# Mutating a minibinder against Mariprofundus Lon protease

The target is the ATP-dependent Lon protease of Mariprofundus, possibly a single domain of it.

Target sequence: MVLVVANSSQNKCRLLIVEDDTALAALLEEYLSASNYDIQVVNDGSSAIELLDRQHFDVVLSDIMLPGASGIEVLKKAGGDFARIIVVLMTGYSGIEDALSAVKQGAYDFVSKPFQLPEMRVRLDNAAAYQRLLRQTQGTSPSDRSDHPDNKAEQAKAVKIYSSLQASGR

Starting binder: SKKEVLEIVKKVIEKQLELIEKGEAEDYEETVAVKIAKNEIIVVSVFGDNAYVRYRSPEGVVLLYAGAEGIRELIKELEELLS

The two are predicted to dock like this:
């Protein structure tokens, strides 16, 4: 059966941003707060892992390279304990192979730095739409469903990068 | 069906192509998410000259990224994935 999720929901998407560059984190929070996101920011992976034990999030945006626990450890935490949490990774110039490996380990997507803020919003909207579709098809409980992504145990993934991004027409 | 899903996602990308050719794509954005079957989901986003596809199936995940020059090839890949 085909189900299309085209638009806004009644509730904001609960977004956790994990980024140790506090200026970038503040910029992301300010920009994304104008959209349908309810945002919390932490600046290290260990704080993110603690927070995932205490609060529900729909989407996590995490840098891979973090003080304390890495973004990969954040990914494992989100997949292991809260299977309906969708993780998007940010990666620097040297991190593309690590990001591809992380998708094979259950990350939903990755975004390379540097990125434009509108690009990041579209990529997060993509992840949030996926997350909402999972929730709508699994009822009220976000866990313990056969339709949720296998963030922790997912294997044998193919990743295909079709062409390099070019500067958009603005 | 996969055929119906292909038509839905192609409409988004074909509109993007039309706007690119007219020089009017700068502000165009759209995201479409479709559950095709159990464990089979496609999400398509377009933003300006860029298209982003994530297709999850029992065989794994395919990510397709294309700028303006690659969008037609991305459509061909979608046709194969959803055939």
């Amino acid at each position: 059966m085909v189900l299309v999720v085209a638009n806004s929901s009644q509730n904001k998407c609960r977004l956790l941003i994990v980024e140790d560059d506090t200026a970038l984190a503040a910029l992301l929070e300010e920009y994304l707060s104008a959209s349908n996101y309810d945002i919390q920011v932490v600046n290290d992976g260990s704080s993110a892992i603690e927070l995932l034990d205490r609060q529900h999030f729909d989407v996590v945006l995490s840098d891979i390279m973090l003080p304390g626990a890495s973004g990969i450890e954040v990914l494992k935490k989100a997949g292991g304990d809260f299977a309906r949490i969708i993780v998007v990774l940010m990666t620097g110039y040297s991190g593309i192979e690590d990001a591809l490996s992380a998708v094979k380990q259950g990350a939903y997507d990755f975004v390379s730095k540097p990125f434009q803020l509108p690009e990041m919003r579209v990529r997060l909207d993509n992840a949030a739409a996926y997350q909402r579709l999972l929730r709508q098809t699994q009822g009220t409980s976000p866990s313990d469903r056969s339709d949720h992504p296998d963030n922790k145990a997912e294997q044998a993934k193919a990743v295909k990068i079709y062409s390099s991004l070019q500067a958009s027409g603005r | 069906s996969k055929k119906e899903v292909l038509e839905i996602v192609k409409k988004v990308i074909e509109k993007q192509l039309e706007l690119i050719e007219k020089g009017e794509a700068e502000d165009y954005e759209e995201t479409v998410a479709v559950k095709i079957a159990k464990n089979e989901i496609i999400v398509v986003s377009v933003f300006g000259d860029n298209a982003y596809v994530r297709y999850r199936s029992p065989e794994g995940v395919v990510l397709l990224y294309a700028g303006a020059e690659g969008i037609r090839e991305l459509i061909k890949e979608l046709e194969e994935l959803l055939s």

Every structure and outcome here is a computed prediction, with no measured affinity behind it.

## Round 1: E29Q/L64I

In the binder's first strand, E29 forms a salt bridge with target R121 and rests against target V122. L64, in the fourth strand, has no stable contact.

The double mutant is expected to enhance affinity and becomes the current lead. Q29 keeps the V122 contact and hydrogen-bonds to both R121 and D125, while I64 reaches target Y162. Some contacts with the target's N-terminus disappear. A neutral amide may suit a site bearing both charges, and β-branched isoleucine suits a strand, but either mutation could account for the gain.

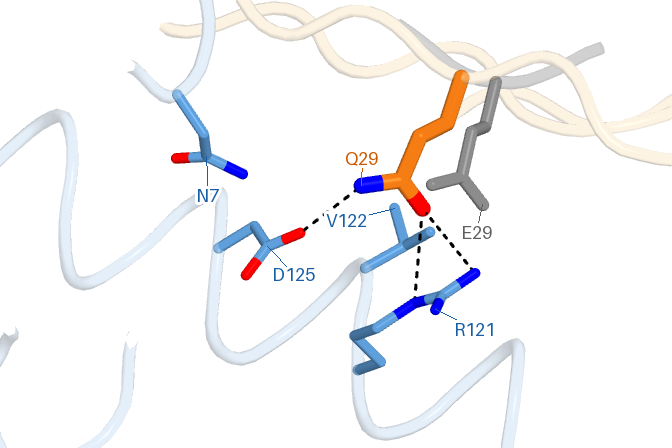
E29Q beside target R121, V122 and D125, with the old side chain gray, the new one orange and target residues blue. Dashes in these pictures mark polar contacts in a single prediction; the text counts only contacts that most of the models share.

## Round 2: E4I/I8T

Both positions lie in the binder's first helix, where E4 grazes target M1 and I8 leans on target L3.

Predicted affinity is essentially unchanged, so the lead stays. Neither new residue holds a steady contact, although binder V61 and E77 gain interactions elsewhere. This helix's grip on the target's N-terminus appears dispensable.

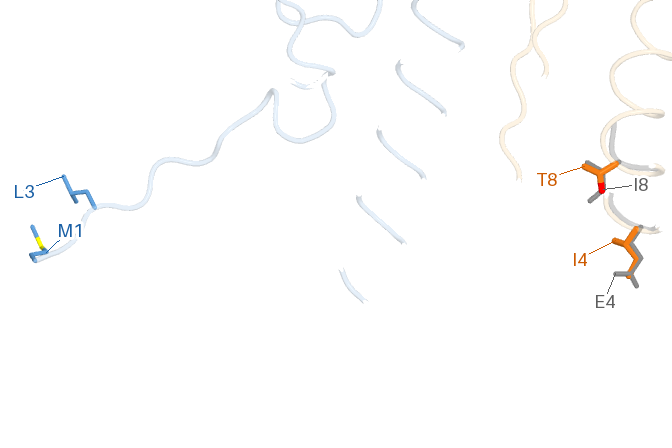
E4I and I8T with target M1 and L3.

## Round 3: V34I/R56L

Binder V34, in the first strand, touches target M1. R56, in the third strand, has no consistent partner in the current lead.

This variant scores far below the lead and is dropped. It cannot be placed reliably on the target, so there are no new contacts to interpret. The old contacts do not explain so large a loss, and neither mutation can be singled out.

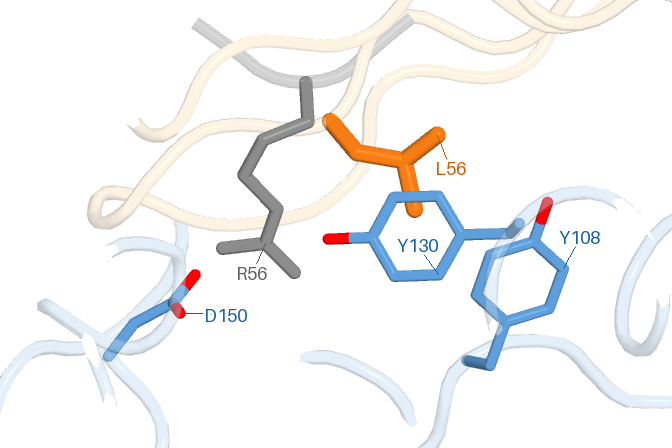
R56L overlaid on the lead's pose, near target Y108, Y130 and D150.

## Round 4: V43L/R56L

R56L now accompanies a mutation in the second strand, where binder V43 sits against target N126 and Y130.

Predicted affinity falls steeply, again without a trustworthy pose, and the lead is kept. Suspicion falls on the shared R56L, though the bulkier leucine at 43 could also crowd the target helix.

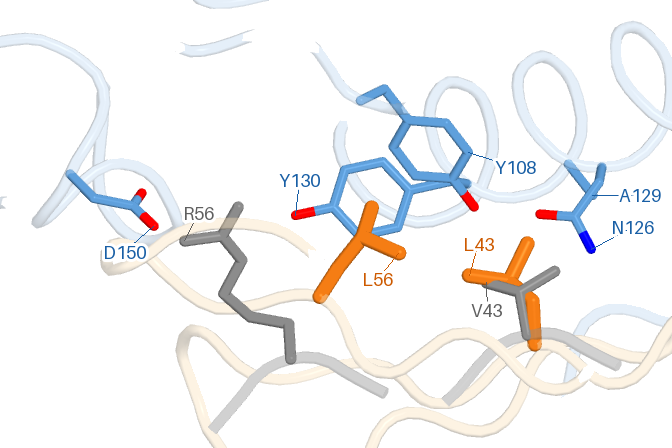
V43L and R56L overlaid on the lead's pose, near target Y108, N126 and Y130.

## Round 5: I8R

Binder I8, in contact with target L3, is exchanged for a long, charged side chain.

Predicted affinity rises, and I8R joins the lead. R8 only brushes target V4, while binder V61 loses its backbone hydrogen bond to A158 and binder E77 leaves Y162. These contacts do not explain the improvement. Arginine may simply suit a largely exposed helix position.

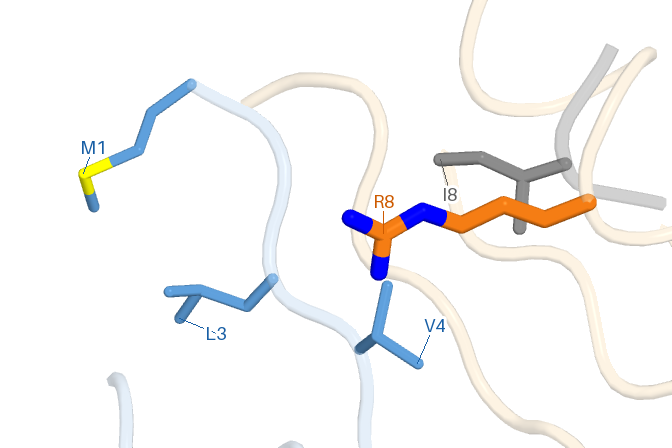
I8R near target M1, L3 and V4.

## Round 6: R54N/G67K

In the third strand, binder R54 lies against target Y108 and hydrogen-bonds to its backbone. G67, in the fourth, makes only glancing contact with target S164.

The pair scores above the current lead and replaces it. The binder shifts on the target, with N54 preserving both Y108 interactions and binder R56 now settling against Y108 too. K67 and binder Y65 each form backbone hydrogen bonds with target Y162, extending the pairing between binder and target strands.

The shorter asparagine may make room for R56, and replacing flexible glycine may steady the strand. Their separate contributions are unknown.

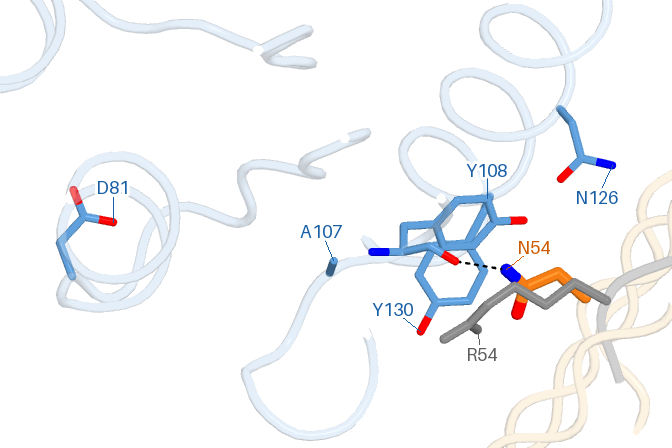
R54N with target A107, Y108, N126 and Y130.

## Round 7: V43S/S45R

These second-strand neighbors both touch target N126. Binder V43 also contacts Y130, and S45 hydrogen-bonds to N126.

The change is expected to reduce affinity and is not kept. S43 hydrogen-bonds to N126 but gives up Y130, and binder I41 loses target L133. R45 gains a salt bridge with target D125, yet lies close to the positive R121. Lost nonpolar packing, charge repulsion or both may outweigh the new polar bonds.

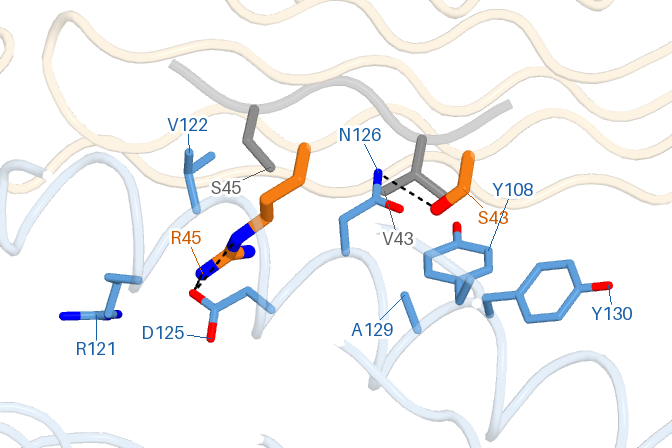
V43S and S45R with target R121, D125, N126 and Y130.

## Round 8: I64V/E69A

Binder I64 lies against target K160 and Y162, whereas E69, in the second helix, has no lasting contact.

The variant scores level with the lead, which stands. V64 retains Y162 and trades K160 for L165, and A69 remains unengaged. A smaller β-branched residue seems adequate at 64.

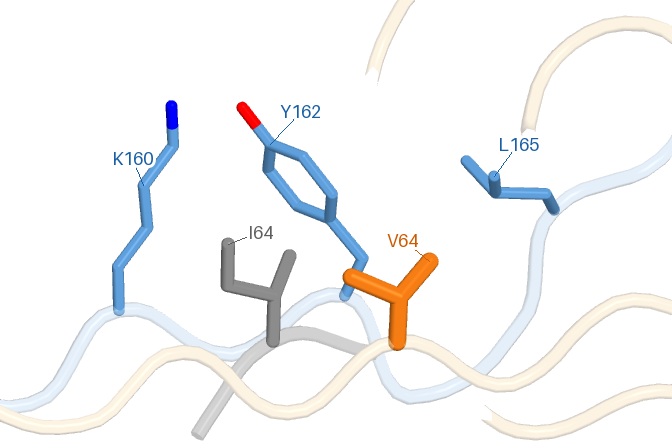
I64V with target K160, Y162 and L165.

## Round 9: L63Y

In the fourth strand, binder L63 contacts target F110 and V159, while its backbone pairs with A158 and K160.

Predicted affinity holds steady, and leucine stays. Y63 keeps these interactions and also reaches target V103 and A156, but binder V61 loses V103 and Y65 loses R123. The site accommodates a ring, apparently by redistributing packing among neighbors.

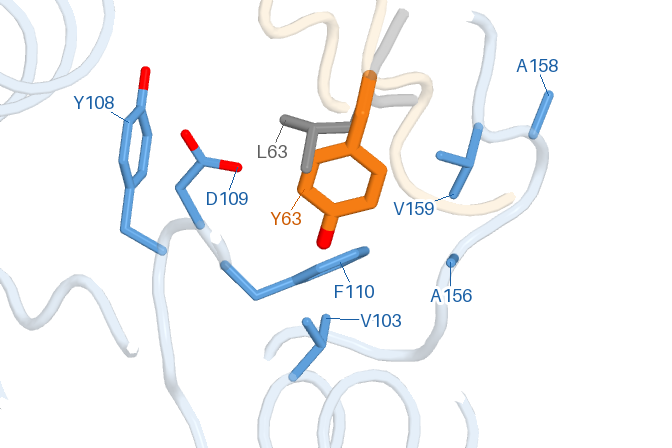
L63Y with target V103, F110, A156 and V159.

## Round 10: R56D

In the current lead, binder R56 hydrogen-bonds to the backbone of target A107 and Y108 and lies against Y108 and Y130.

This single mutation is expected to reduce affinity sharply and is discarded. D56 retains only Y130, the binder moves, and binder S45, Y52 and V61 lose packing as well. Aspartate probably lacks both the reach and the hydrogen-bond donors needed to engage that loop. Leucine cannot donate through its side chain either, which fits the R56L results, although R56 had no steady contacts at that stage.

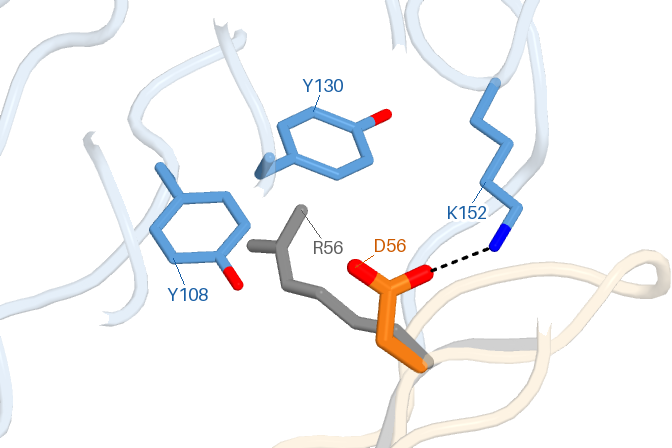
R56D near target Y108, Y130 and K152, with the old binder overlaid on the new pose.

## Round 11: N54G/Y65L

Binder N54 touches target Y108 and bonds to its backbone. Y65 hydrogen-bonds to target D109, contacts F110, R123 and I161, and pairs through its backbone with K160 and Y162.

The variant scores about the same as the lead and is not adopted. G54 only skims Y108 and N126. L65 keeps the backbone pairing, but its side chain now meets E119 instead. New contacts, including a salt bridge from binder K67 to target E119, may compensate. Neither original side chain looks indispensable in this combination.

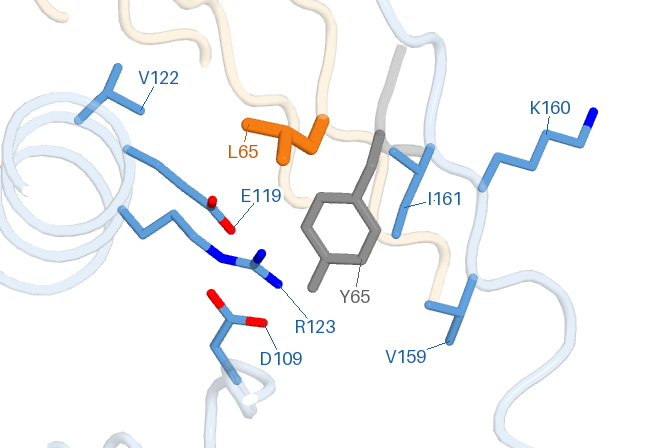
Y65L with target D109, E119, R123 and I161.

## Round 12: I41V

Binder I41, in the second strand, nestles against target Y130 and L133.

Predicted affinity hardly moves, and the lead keeps isoleucine. V41 touches the same residues, suggesting that the extra carbon contributes little.

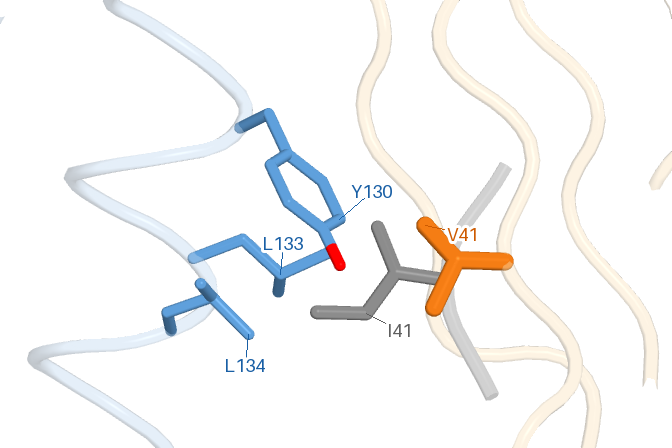
I41V with target Y130, L133 and L134.

## Round 13: Y52R/L63V

In the third strand, binder Y52 hydrogen-bonds to target E119 and covers V122 and R123. L63 contacts target F110 and V159.

Predicted affinity drops heavily, leaving the lead in place. In a shifted pose, R52 turns toward Y108 and forms a salt bridge with D109, but sits near the like-charged R123. V63 keeps its backbone bonds while exchanging F110 and V159 for V103. Binder N54 loses its bond to Y108, and R56 its packing there. Repulsion at 52 and insufficient bulk at 63 are both plausible causes.

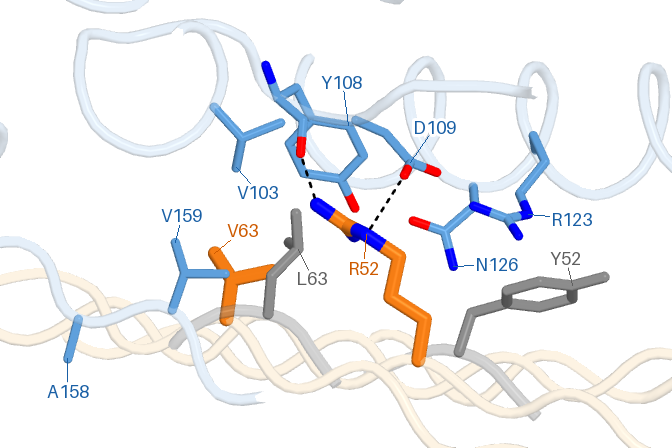
Y52R and L63V with target V103, Y108, D109, R123 and V159.

## Round 14: A33Q/R56L

Binder A33, in the first strand, touches target L133, while R56 holds the A107–Y108 loop and contacts Y130.

The pair scores far below the lead, yields no dependable pose and is set aside. Glutamine might crowd L133, but R56L has now accompanied a large predicted loss with three different partners. That makes it the likelier cause, though it is never tested alone.

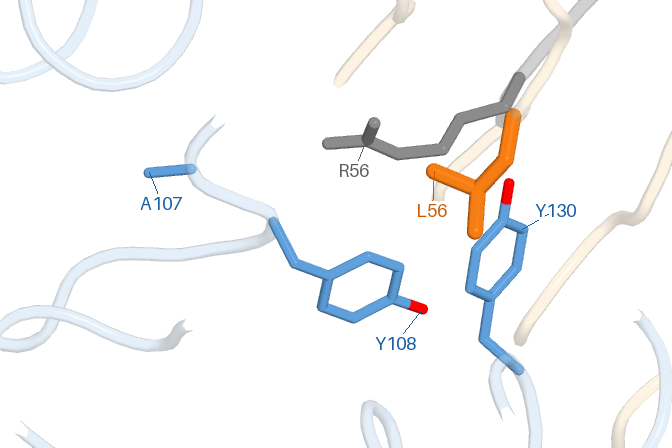
R56L overlaid on the lead's pose, near target A107, Y108 and Y130.

## Round 15: N54E

Binder N54, which rests on target Y108 and hydrogen-bonds to its backbone, becomes acidic.

Predicted affinity falls sharply, no reliable pose emerges, and the mutation is rejected. Losing the hydrogen bond seems an insufficient explanation, since glycine was tolerated alongside Y65L. More likely, a negative charge is poorly suited to this spot beside the loop's backbone carbonyls and target D109.

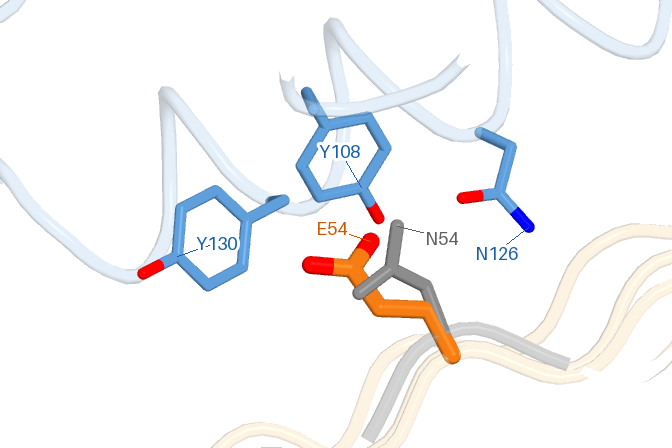
N54E overlaid on the lead's pose, near target Y108, N126 and Y130.

## The resulting design

The best design is the round 6 lead, carrying I8R/E29Q/R54N/L64I/G67K. It scores far above the starting binder, and its interface is predicted with confidence.

Final binder: SKKEVLERVKKVIEKQLELIEKGEAEDYQETVAVKIAKNEIIVVSVFGDNAYVNYRSPEGVVLIYAKAEGIRELIKELEELLS

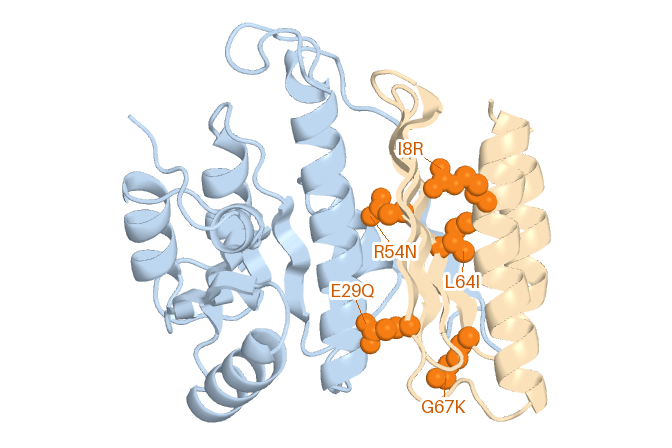
The final complex, with the target pale blue, the binder pale orange and the mutated side chains as orange spheres.

## What this target wants from a binder

The predictions favor a binder sheet that covers the target helix from P118 to T137 and pairs its edge with target A158–Y162. Binder positions 61, 63, 65 and 67 supply the backbone pairing. Leucine or tyrosine suits 63, and isoleucine or valine suits 64.

Against the helix, the favored arrangement is nonpolar packing from A33, I41 or V41, V43 and F47, with small, polar S45 at target N126 and Y52 beside E119 and R123. Neutral Q29 fits near R121 and D125, though its benefit is not isolated. At the A107–Y108 loop, arginine at 56 is the best-supported preference, with asparagine at 54 beside it.

The predictions argue most directly against aspartate at 56 and glutamate at 54. Paired mutations also caution against leucine at 56, reduced nonpolar bulk at 43 or 63, and arginine at 45 or 52, where a new salt bridge comes with a nearby target arginine. Hydrophobic contact with the target's N-terminus appears unnecessary, and arginine is favored at binder position 8.